# A minibinder against a probable molybdenum cofactor guanylyltransferase

The target is the probable molybdenum cofactor guanylyltransferase of Staphylococcus aureus.

Target sequence: MKAIILAGGHSVRFGKPKAFAEVNGETFYSRVIKTLESTNMFNEIIISTNAQLATQFKYPNVVIDDENHNDKGPLAGIYTIMKQHPEEELFFVVSVDTPMITGKAVSTLYQFLVSHLIENHLDVAAFKEDGRFIPTIAFYSPNALGAITKALHSDNYSFKNVYHELSTDYLDVRDVDAPSYWYKNINYQHDLDALIQKL

Starting binder: SRVAELQRRLNRLFRQQLKLRRKIVAVMRKMAATPKGSRRWLRYLRRLRGLRRKMRKVYNKIRRVLRLLRQAEAEADAADNRRGRRRR

Computed backbone of the complex, before any changes:
């Protein structure tokens, strides 16, 4: 299977792209890569980003969005990579905004996905927090590509618009045997400062 | 160590499960492209049922190894705390 790291964001409030923010001297994107490598589950780990950021990564496997879907958010990144790999059977998607993701989170969600395959199937297995689904920590089957493509040709590029057409189920972030901060989004400097206090 | 040994066993089971998932998905795709109720479709259905039984066995083994790993990690944490070390 392949992993997709969503790293195309640039927040004016943060002052620089979050992918290049650091925890203990390590960039968010590098930390996520190391975690995904440690699982031994992925034959390829791909950074999804925009043209403005692509050259700033010290990692060779960087993909920019399909020119026909420029500025259409994270769905464009997922679409682009799924189209480039038509023979791949499973994609794990994670945002660079969750730098503390663990190998246990990845493996636990994969077991959740597989438990559905014993009797039926899922197109998407994602995490949730208190009923709010987290589509940027999720496994996507190639069956999702049709719905993603349809959304990209509409005026609504939300994951909610995609998930309506798909077989989906969700695992609570608290069901992972990992530190309570493993799934926390780091969107602002105060989020990063709070995380560092817990480290 | 006990933790390292259980992790190696878990990794072997995960690789087996990944291969088995690929086979299941491939059969499901072939079934979707085959007329329902045909002889070929029924052959795929039998193969799918066999693969799902194997998947249930591997899934249950993985769940057992995960419980043992959690116990071994908890025992390692208790030993480290007695020595005054903190777990990361």
């Amino acid at each position: 299977m392949k992993a997709i790291i969503l790293a195309g964001g640039h927040s004016v409030r943060f002052g620089k792209p979050k992918a290049f923010a650091e925890v203990n001297g390590e960039t968010f994107y590098s930390r996520v890569i190391k975690t995904l490598e440690s699982t031994n589950m992925f034959n390829e780990i791909i950074i999804s980003t925009n043209a403005q950021l692509a050259t700033q990564f010290k990692y060779p496997n960087v993909v920019i969005d399909d020119e026909n879907h420029n500025d259409k958010g994270p769905l464009a990144g997922i679409y682009t990579i799924m189209k480039q790999h038509p023979e791949e059977e499973l994609f794990f998607v994670v945002s660079v905004d969750t730098p503390m993701i663990t190998g246990k989170a990845v493996s636990t969600l994969y077991q959740f996905l597989v438990s559905h395959l014993i009797e039926n199937h899922l197109d998407v297995a994602a995490f949730k927090e208190d009923g709010r689904f987290i589509p940027t920590i999720a496994f996507y089957s190639p069956n999702a590509l049709g719905a993603i493509t349809k959304a990209l040709h509409s005026d609504n590029y939300s994951f909610k618009n995609v998930y309506h057409e798909l077989s989906t189920d969700y695992l609570d972030v608290r069901d992972v045997d990992a530190p309570s901060y493993w799934y926390k989004n780091i969107n602002y400097q105060h989020d990063l400062d709070a995380l560092i206090q817990k480290l | 160590s006990r933790v390292a040994e259980l992790q190696r066993r878990l990794n072997r089971l995960f690789r087996q499960q990944l291969k088995l998932r690929r086979k299941i998905v491939a059969v499901m795709r072939k079934m979707a492209a085959t007329p329902k109720g045909s002889r070929r479709w029924l052959r795929y259905l039998r193969r799918l049922r066999g693969l799902r039984r194997k998947m249930r066995k591997v899934y249950n083994k993985i769940r057992r190894v995960l419980r043992l790993l959690r116990q071994a990690e908890a025992e390692a944490d208790a030993a480290d705390n007695r020595r005054g070390r903190r777990r990361r």

All structures and changes in binding described here are computed predictions, not laboratory measurements.

## The binder's two helices

In trial 1, R52N with E73Y leaves the binder's predicted hold far looser than that of the reference, meaning the best design so far, here the starting binder. Binder R52, on helix 2, hydrogen-bonds to the backbone of target L117, I118 and N120, while binder E73 forms a salt bridge with target K104. Asparagine shortens the reach of the first side chain, and both substitutions remove a charge. The variant cannot be placed reliably on the target, and the two effects cannot be separated.

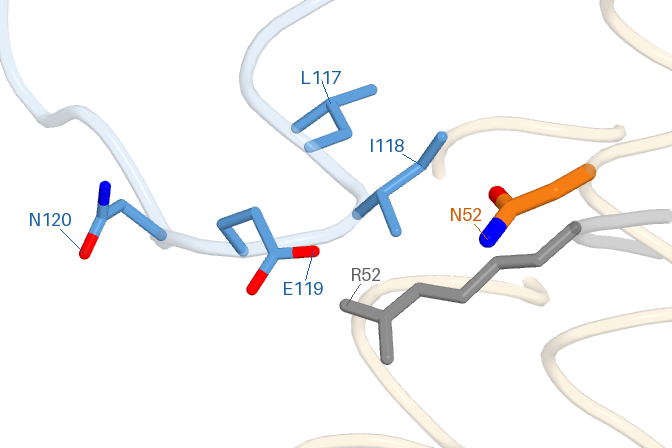
Binder R52N beside target L117, I118, E119 and N120, with the old side chain gray, the new one orange and target residues blue. In every panel, a dashed line is a polar contact in that particular model; the text goes by what most predictions agree on, which may be fewer bonds.

Benchmarked against the reference, the R56E and Y59H variant of trial 2 ranks lower for predicted binding. Binder R56 lies against target I118 and pairs with E119, whereas E56 finds no lasting partner, perhaps because like charges repel. Binder Y59 covers target Q111, S115 and I118, of which the smaller histidine keeps only I118. The binder also sits differently.

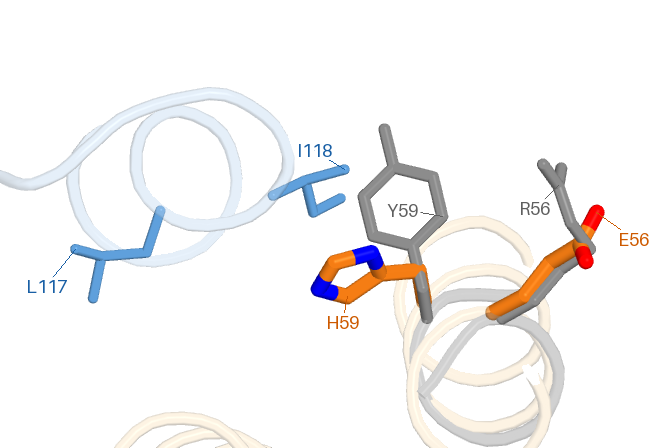
Y59H and R56E near target L117 and I118, with the old binder laid onto the new pose.

Trial 3, F14H with R56F, is one to drop, as it is predicted to bind far worse. In the reference, binder F14 on helix 1 rests against target S107 and Q111. Histidine makes that ring smaller and more polar, while phenylalanine at binder position 56 cannot form the salt bridge to target E119. No dependable arrangement emerges, so the new contacts are unknown.

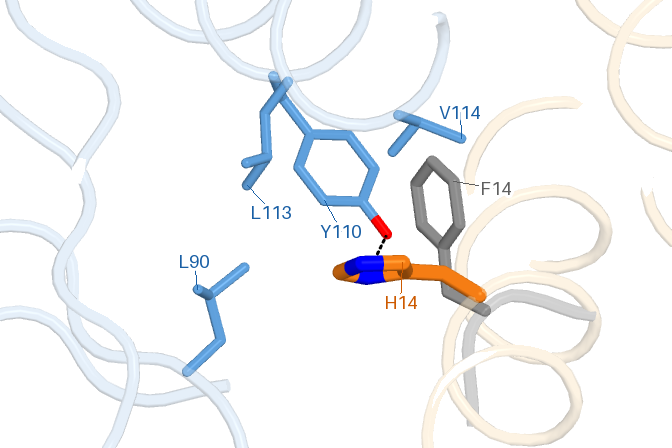
F14H with target L90, Y110, L113 and V114, the old binder overlaid on the new pose.

In trial 4, N11T loosens the predicted hold. Binder N11 only grazes target loop residue N40, and threonine sits more fully against it. Further along the helix, binder F14 trades target S107 for M41 and Y110, and binder R22 gains a salt bridge to target E89, but binder R21 and I24 lose target Y110 and L117, respectively. A closer local contact may thus cost packing elsewhere.

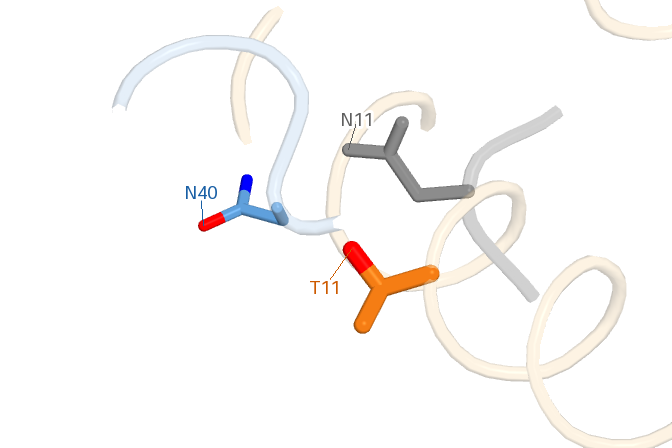
N11T beside target N40.

## The end of the target helix

Set against the reference, the R52L variant of trial 5 ranks far lower for predicted binding and has no well-defined placement. Binder R52 meets the target where a helix gives way to a loop at N120. Helix ends of this kind expose backbone carbonyls, which suit a positively charged hydrogen-bond donor. Leucine offers neither charge nor donor, which probably explains why this substitution alone costs so much.

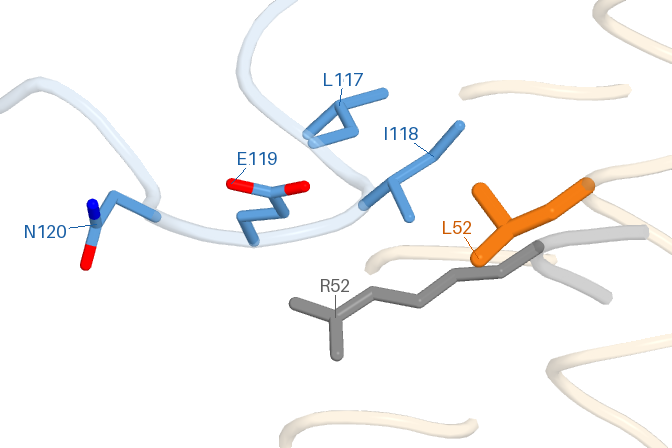
R52L beside target L117, I118, E119 and N120.

Trial 6 combines Q17F, V25R and Y59H, and is dropped for slightly weaker predicted binding. Binder Q17 hydrogen-bonds to target Q111 and lies against Y110 and V114. In the variant's altered pose, F17 meets target I118 instead, and binder H59 touches I118 while hydrogen-bonding to target E119. Binder position 25 stays marginal, moving from target E89 toward H121 and N143. The new contacts may partly offset those lost.

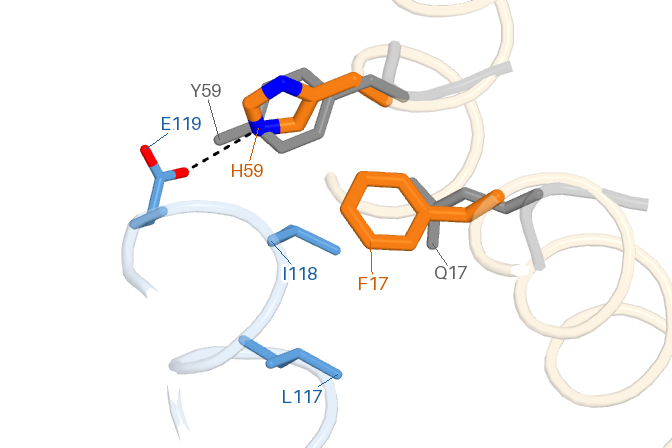
Y59H and Q17F near target L117, I118 and E119, with the old binder laid onto the new pose.

In trial 7, R56I leaves the modelled hold far looser, with no reliable placement of the binder. Isoleucine could in principle preserve the nonpolar contact with target I118, but it cannot pair with E119. Since the substitution comes alone, it suggests that the charge and reach of binder R56 both serve this site.

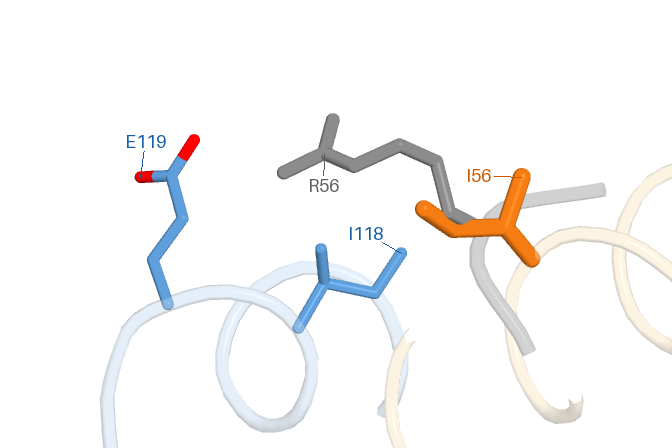
R56I beside target I118 and E119.

## The surfaces around target L117

Compared with the reference, the R21Y and I62A variant of trial 8 ranks higher for predicted binding and becomes the new reference. Binder R21 contacts target L90, Y110 and L117; tyrosine contacts E89, L90, L113 and L117, a leucine-rich patch that plausibly suits a ring. Alanine at binder position 62 gives up most of the contact with target Q111. Meanwhile binder F14 gains target M41 and Y110, and binder L18 loses its packing against Y110. Neither substitution can be credited alone.

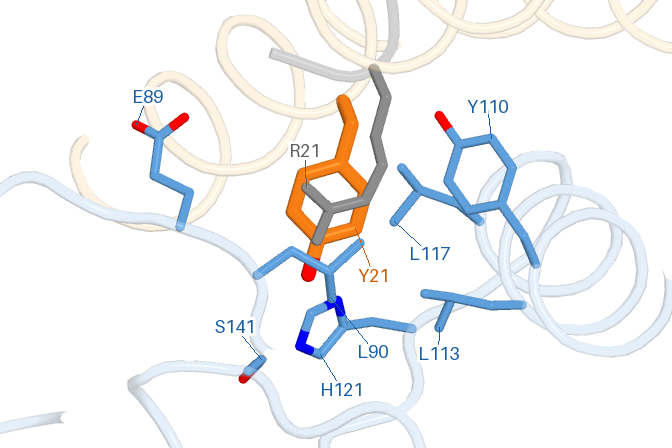
R21Y among target E89, L90, Y110, L113, L117, H121 and S141.

Trial 9, with R29S, R52V and R70Y, is discarded, as it is expected to bind far worse. Binder V52 still touches target I118 but makes none of the arginine's backbone hydrogen bonds. Binder S29 loses a faint contact with target P142 and N143, and binder Y70 settles against target K104. Given trial 5, position 52 is the likeliest cause, although it is not isolated here.

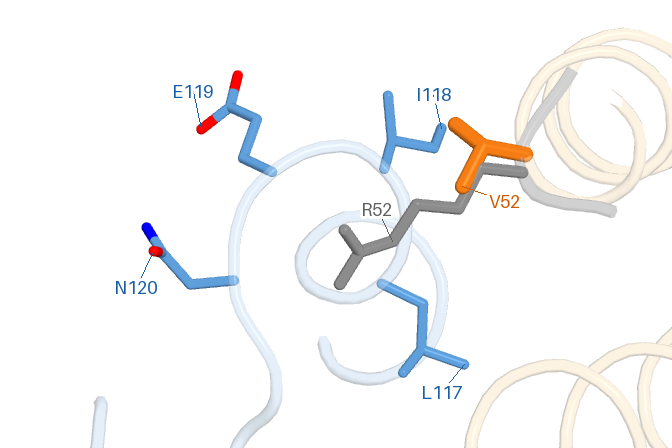
R52V beside target L117, I118, E119 and N120.

In trial 10, R52Y makes the predicted hold far looser. Tyrosine lies against target L117 and I118 and keeps a hydrogen bond to the L117 backbone, but the bonds to I118 and N120 disappear. So does the salt bridge between binder R56 and target E119. A neutral hydroxyl seems a poor replacement for arginine's spread of donors.

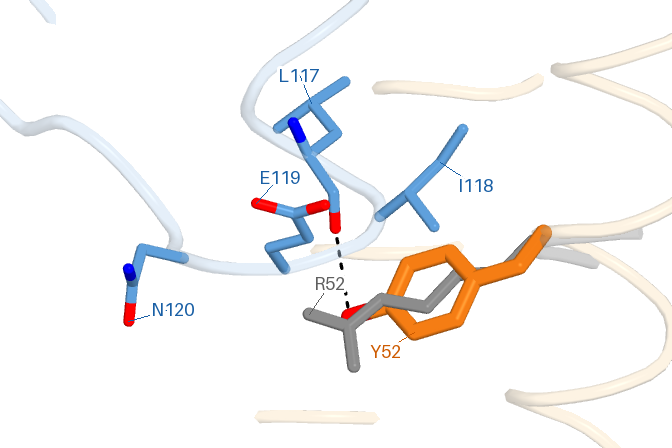
R52Y beside target L117, I118, E119 and N120.

Benchmarked against the reference, the Y21R and R87M variant of trial 11 ranks about equally for predicted binding, and the reference stands. The restored arginine keeps target L117 and hydrogen-bonds to the backbone of E89, perhaps compensating for lost packing on L90 and L113. Binder position 87, in a loop, has no lasting target contact in either form. This near tie cautions against attributing the gain in trial 8 to tyrosine alone.

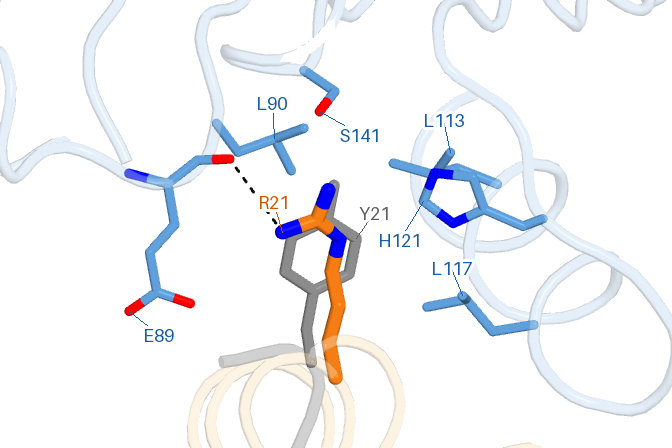
Y21R among target E89, L90, L113, L117, H121 and S141.

## Along the target helix from S107 to E119

Trial 12, F14H alone, is set aside because its predicted binding is probably weaker. Histidine retains target M41, S107 and Y110, but loses Q111 and a backbone hydrogen bond with Y110. On the other helix, binder R52 and R56 lose touch with target E119, while binder R70 gains a salt bridge to target D177. Any penalty may therefore arise partly away from the substitution.

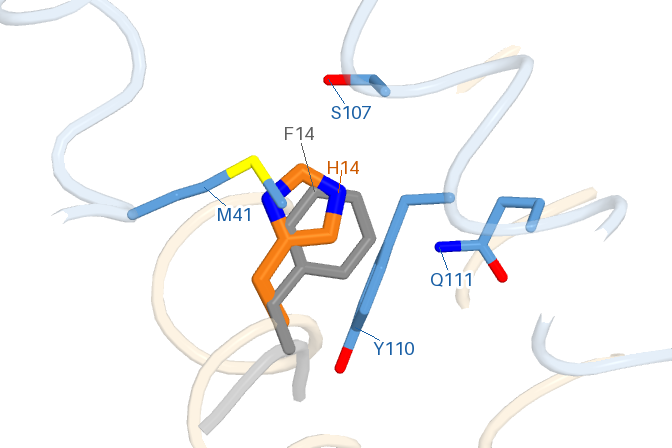
F14H among target M41, S107, Y110 and Q111.

In trial 13, R52F leaves the computed hold far looser. Phenylalanine rests on target L117 with no hydrogen bonds to the helix end, and binder F14 comes away from target M41 and Y110. As with leucine and tyrosine at position 52, bulk apparently cannot stand in for arginine's polar interactions.

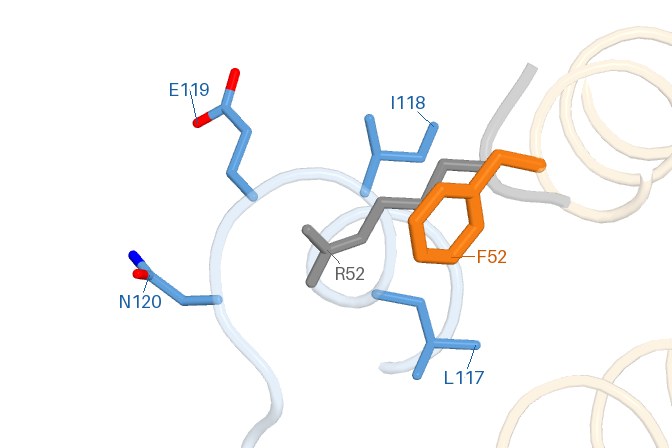
R52F beside target L117, I118, E119 and N120.

Against the reference, the R56I, Y59Q and R87L variant of trial 14 ranks far lower for predicted binding. Binder I56 keeps target I118 but forfeits the salt bridge to E119. Binder Q59 hydrogen-bonds to target Q111 and S115, replacing tyrosine's broad cover of Q111, V114, S115 and I118, while binder L87 has no stable partner. The result agrees with R56I alone, and shows that new hydrogen bonds need not rescue an interface.

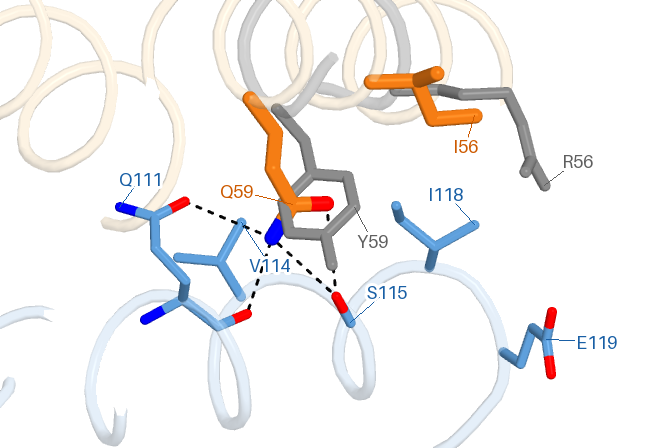
Y59Q and R56I along target Q111, V114, S115, I118 and E119.

## The target loop at M41 and its neighbours

Trial 15, with N11M, L18Q and L66M, is a keeper: it is predicted to bind better and becomes the reference. Binder M11 lies against target T39 and N40, which asparagine only brushes. Binder L18 contacts target M1 and Y110, whereas Q18 hydrogen-bonds to the backbone of target M41. Binder M66 keeps leucine's contact with target Q111. Flexible methionine may fit beside the loop better than the branched threonine of trial 4, but the gain belongs to the substitutions jointly.

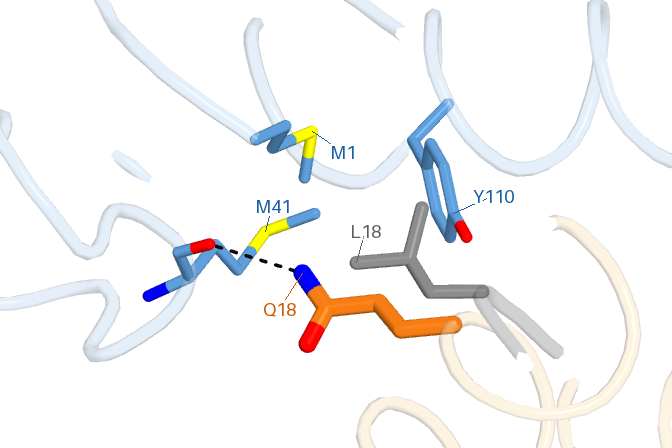
L18Q among target M1, M41 and Y110.

In trial 16, Q17N, R56V and E73T leave the predicted hold far looser, with no trustworthy pose. Each alters a polar pairing in the reference: binder Q17 with target Q111, binder R56 with target E119, and binder E73 with target K104. Asparagine has less reach than glutamine, and valine and threonine carry no charge. Losing R56 could be enough, judging from trial 7, so the cost of the others is unknown.

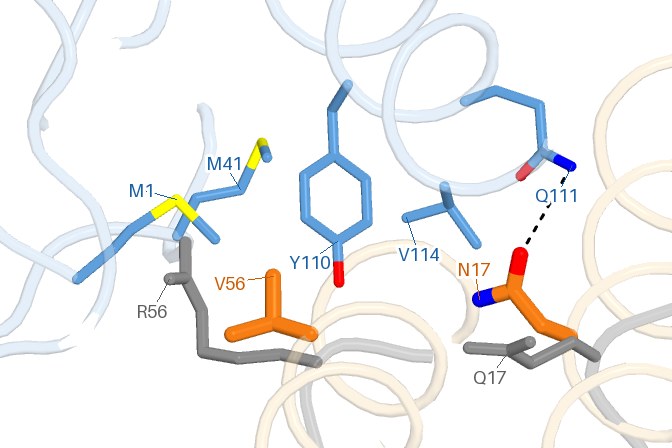
Q17N and R56V with target M1, M41, Y110, Q111 and V114, the old binder overlaid on the new pose.

Compared with the reference, the F14E variant of trial 17 ranks slightly higher for predicted binding and is carried forward. Glutamate keeps the contact with target M41 and turns packing against S107 into a hydrogen bond. Binder M66 shifts from target Q111 to T108, and binder Q18 loses its bond to the M41 backbone. A carboxylate is a good partner for a serine hydroxyl, which may explain the small gain. Histidine makes no such bond in trial 12, though on an earlier reference.

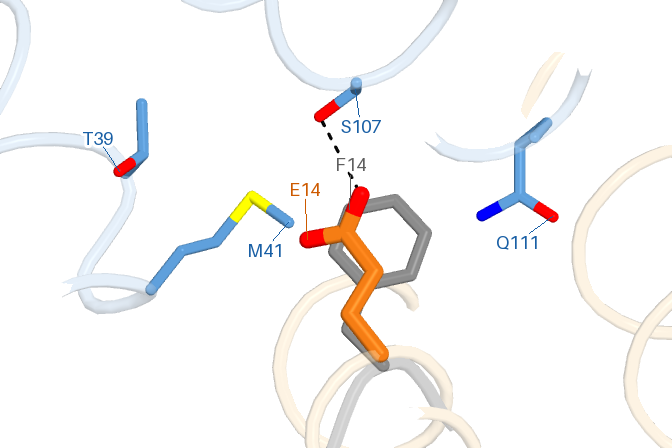
F14E among target T39, M41, S107 and Q111.

## The interface as a whole

The best design is that of trial 17, which carries N11M, F14E, L18Q, R21Y, I62A and L66M and ranks far above the start for predicted binding.

Final binder: SRVAELQRRLMRLERQQQKLYRKIVAVMRKMAATPKGSRRWLRYLRRLRGLRRKMRKVYNKARRVMRLLRQAEAEADAADNRRGRRRR

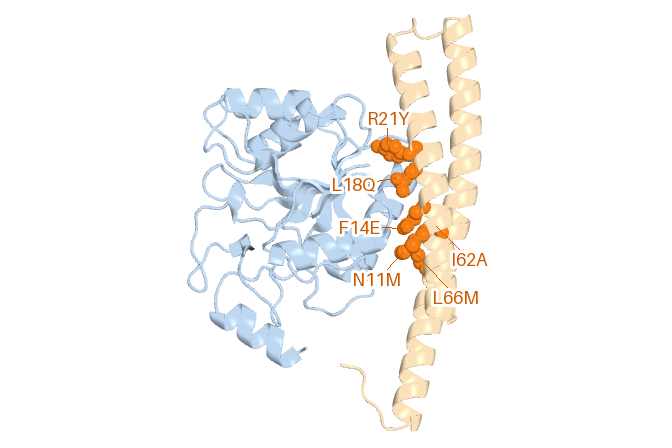
The final complex, with the target pale blue, the binder pale orange and side chains that differ from the start as orange spheres.

Above all, the predictions favor arginine at binder positions 52 and 56. R52 hydrogen-bonds to the target backbone at L117, I118 and N120, while R56 lies against I118 and pairs with E119. The best designs also retain binder Y59 across the target helix, Q17 bonded to target Q111 and E73 paired with target K104, although these positions change only in combination, so their individual worth is less certain.

Elsewhere the predictions allow more latitude. They slightly favor glutamate over phenylalanine at binder position 14, facing target S107, and appear to accept tyrosine or arginine at position 21, beside target L117. Binder A62 is favored together with Y21, and M11, Q18 and M66 are favored as a set.

The changes to avoid are uncharged replacements for binder R52 or R56, even those that preserve some packing, along with threonine at position 11 and probably histidine at position 14.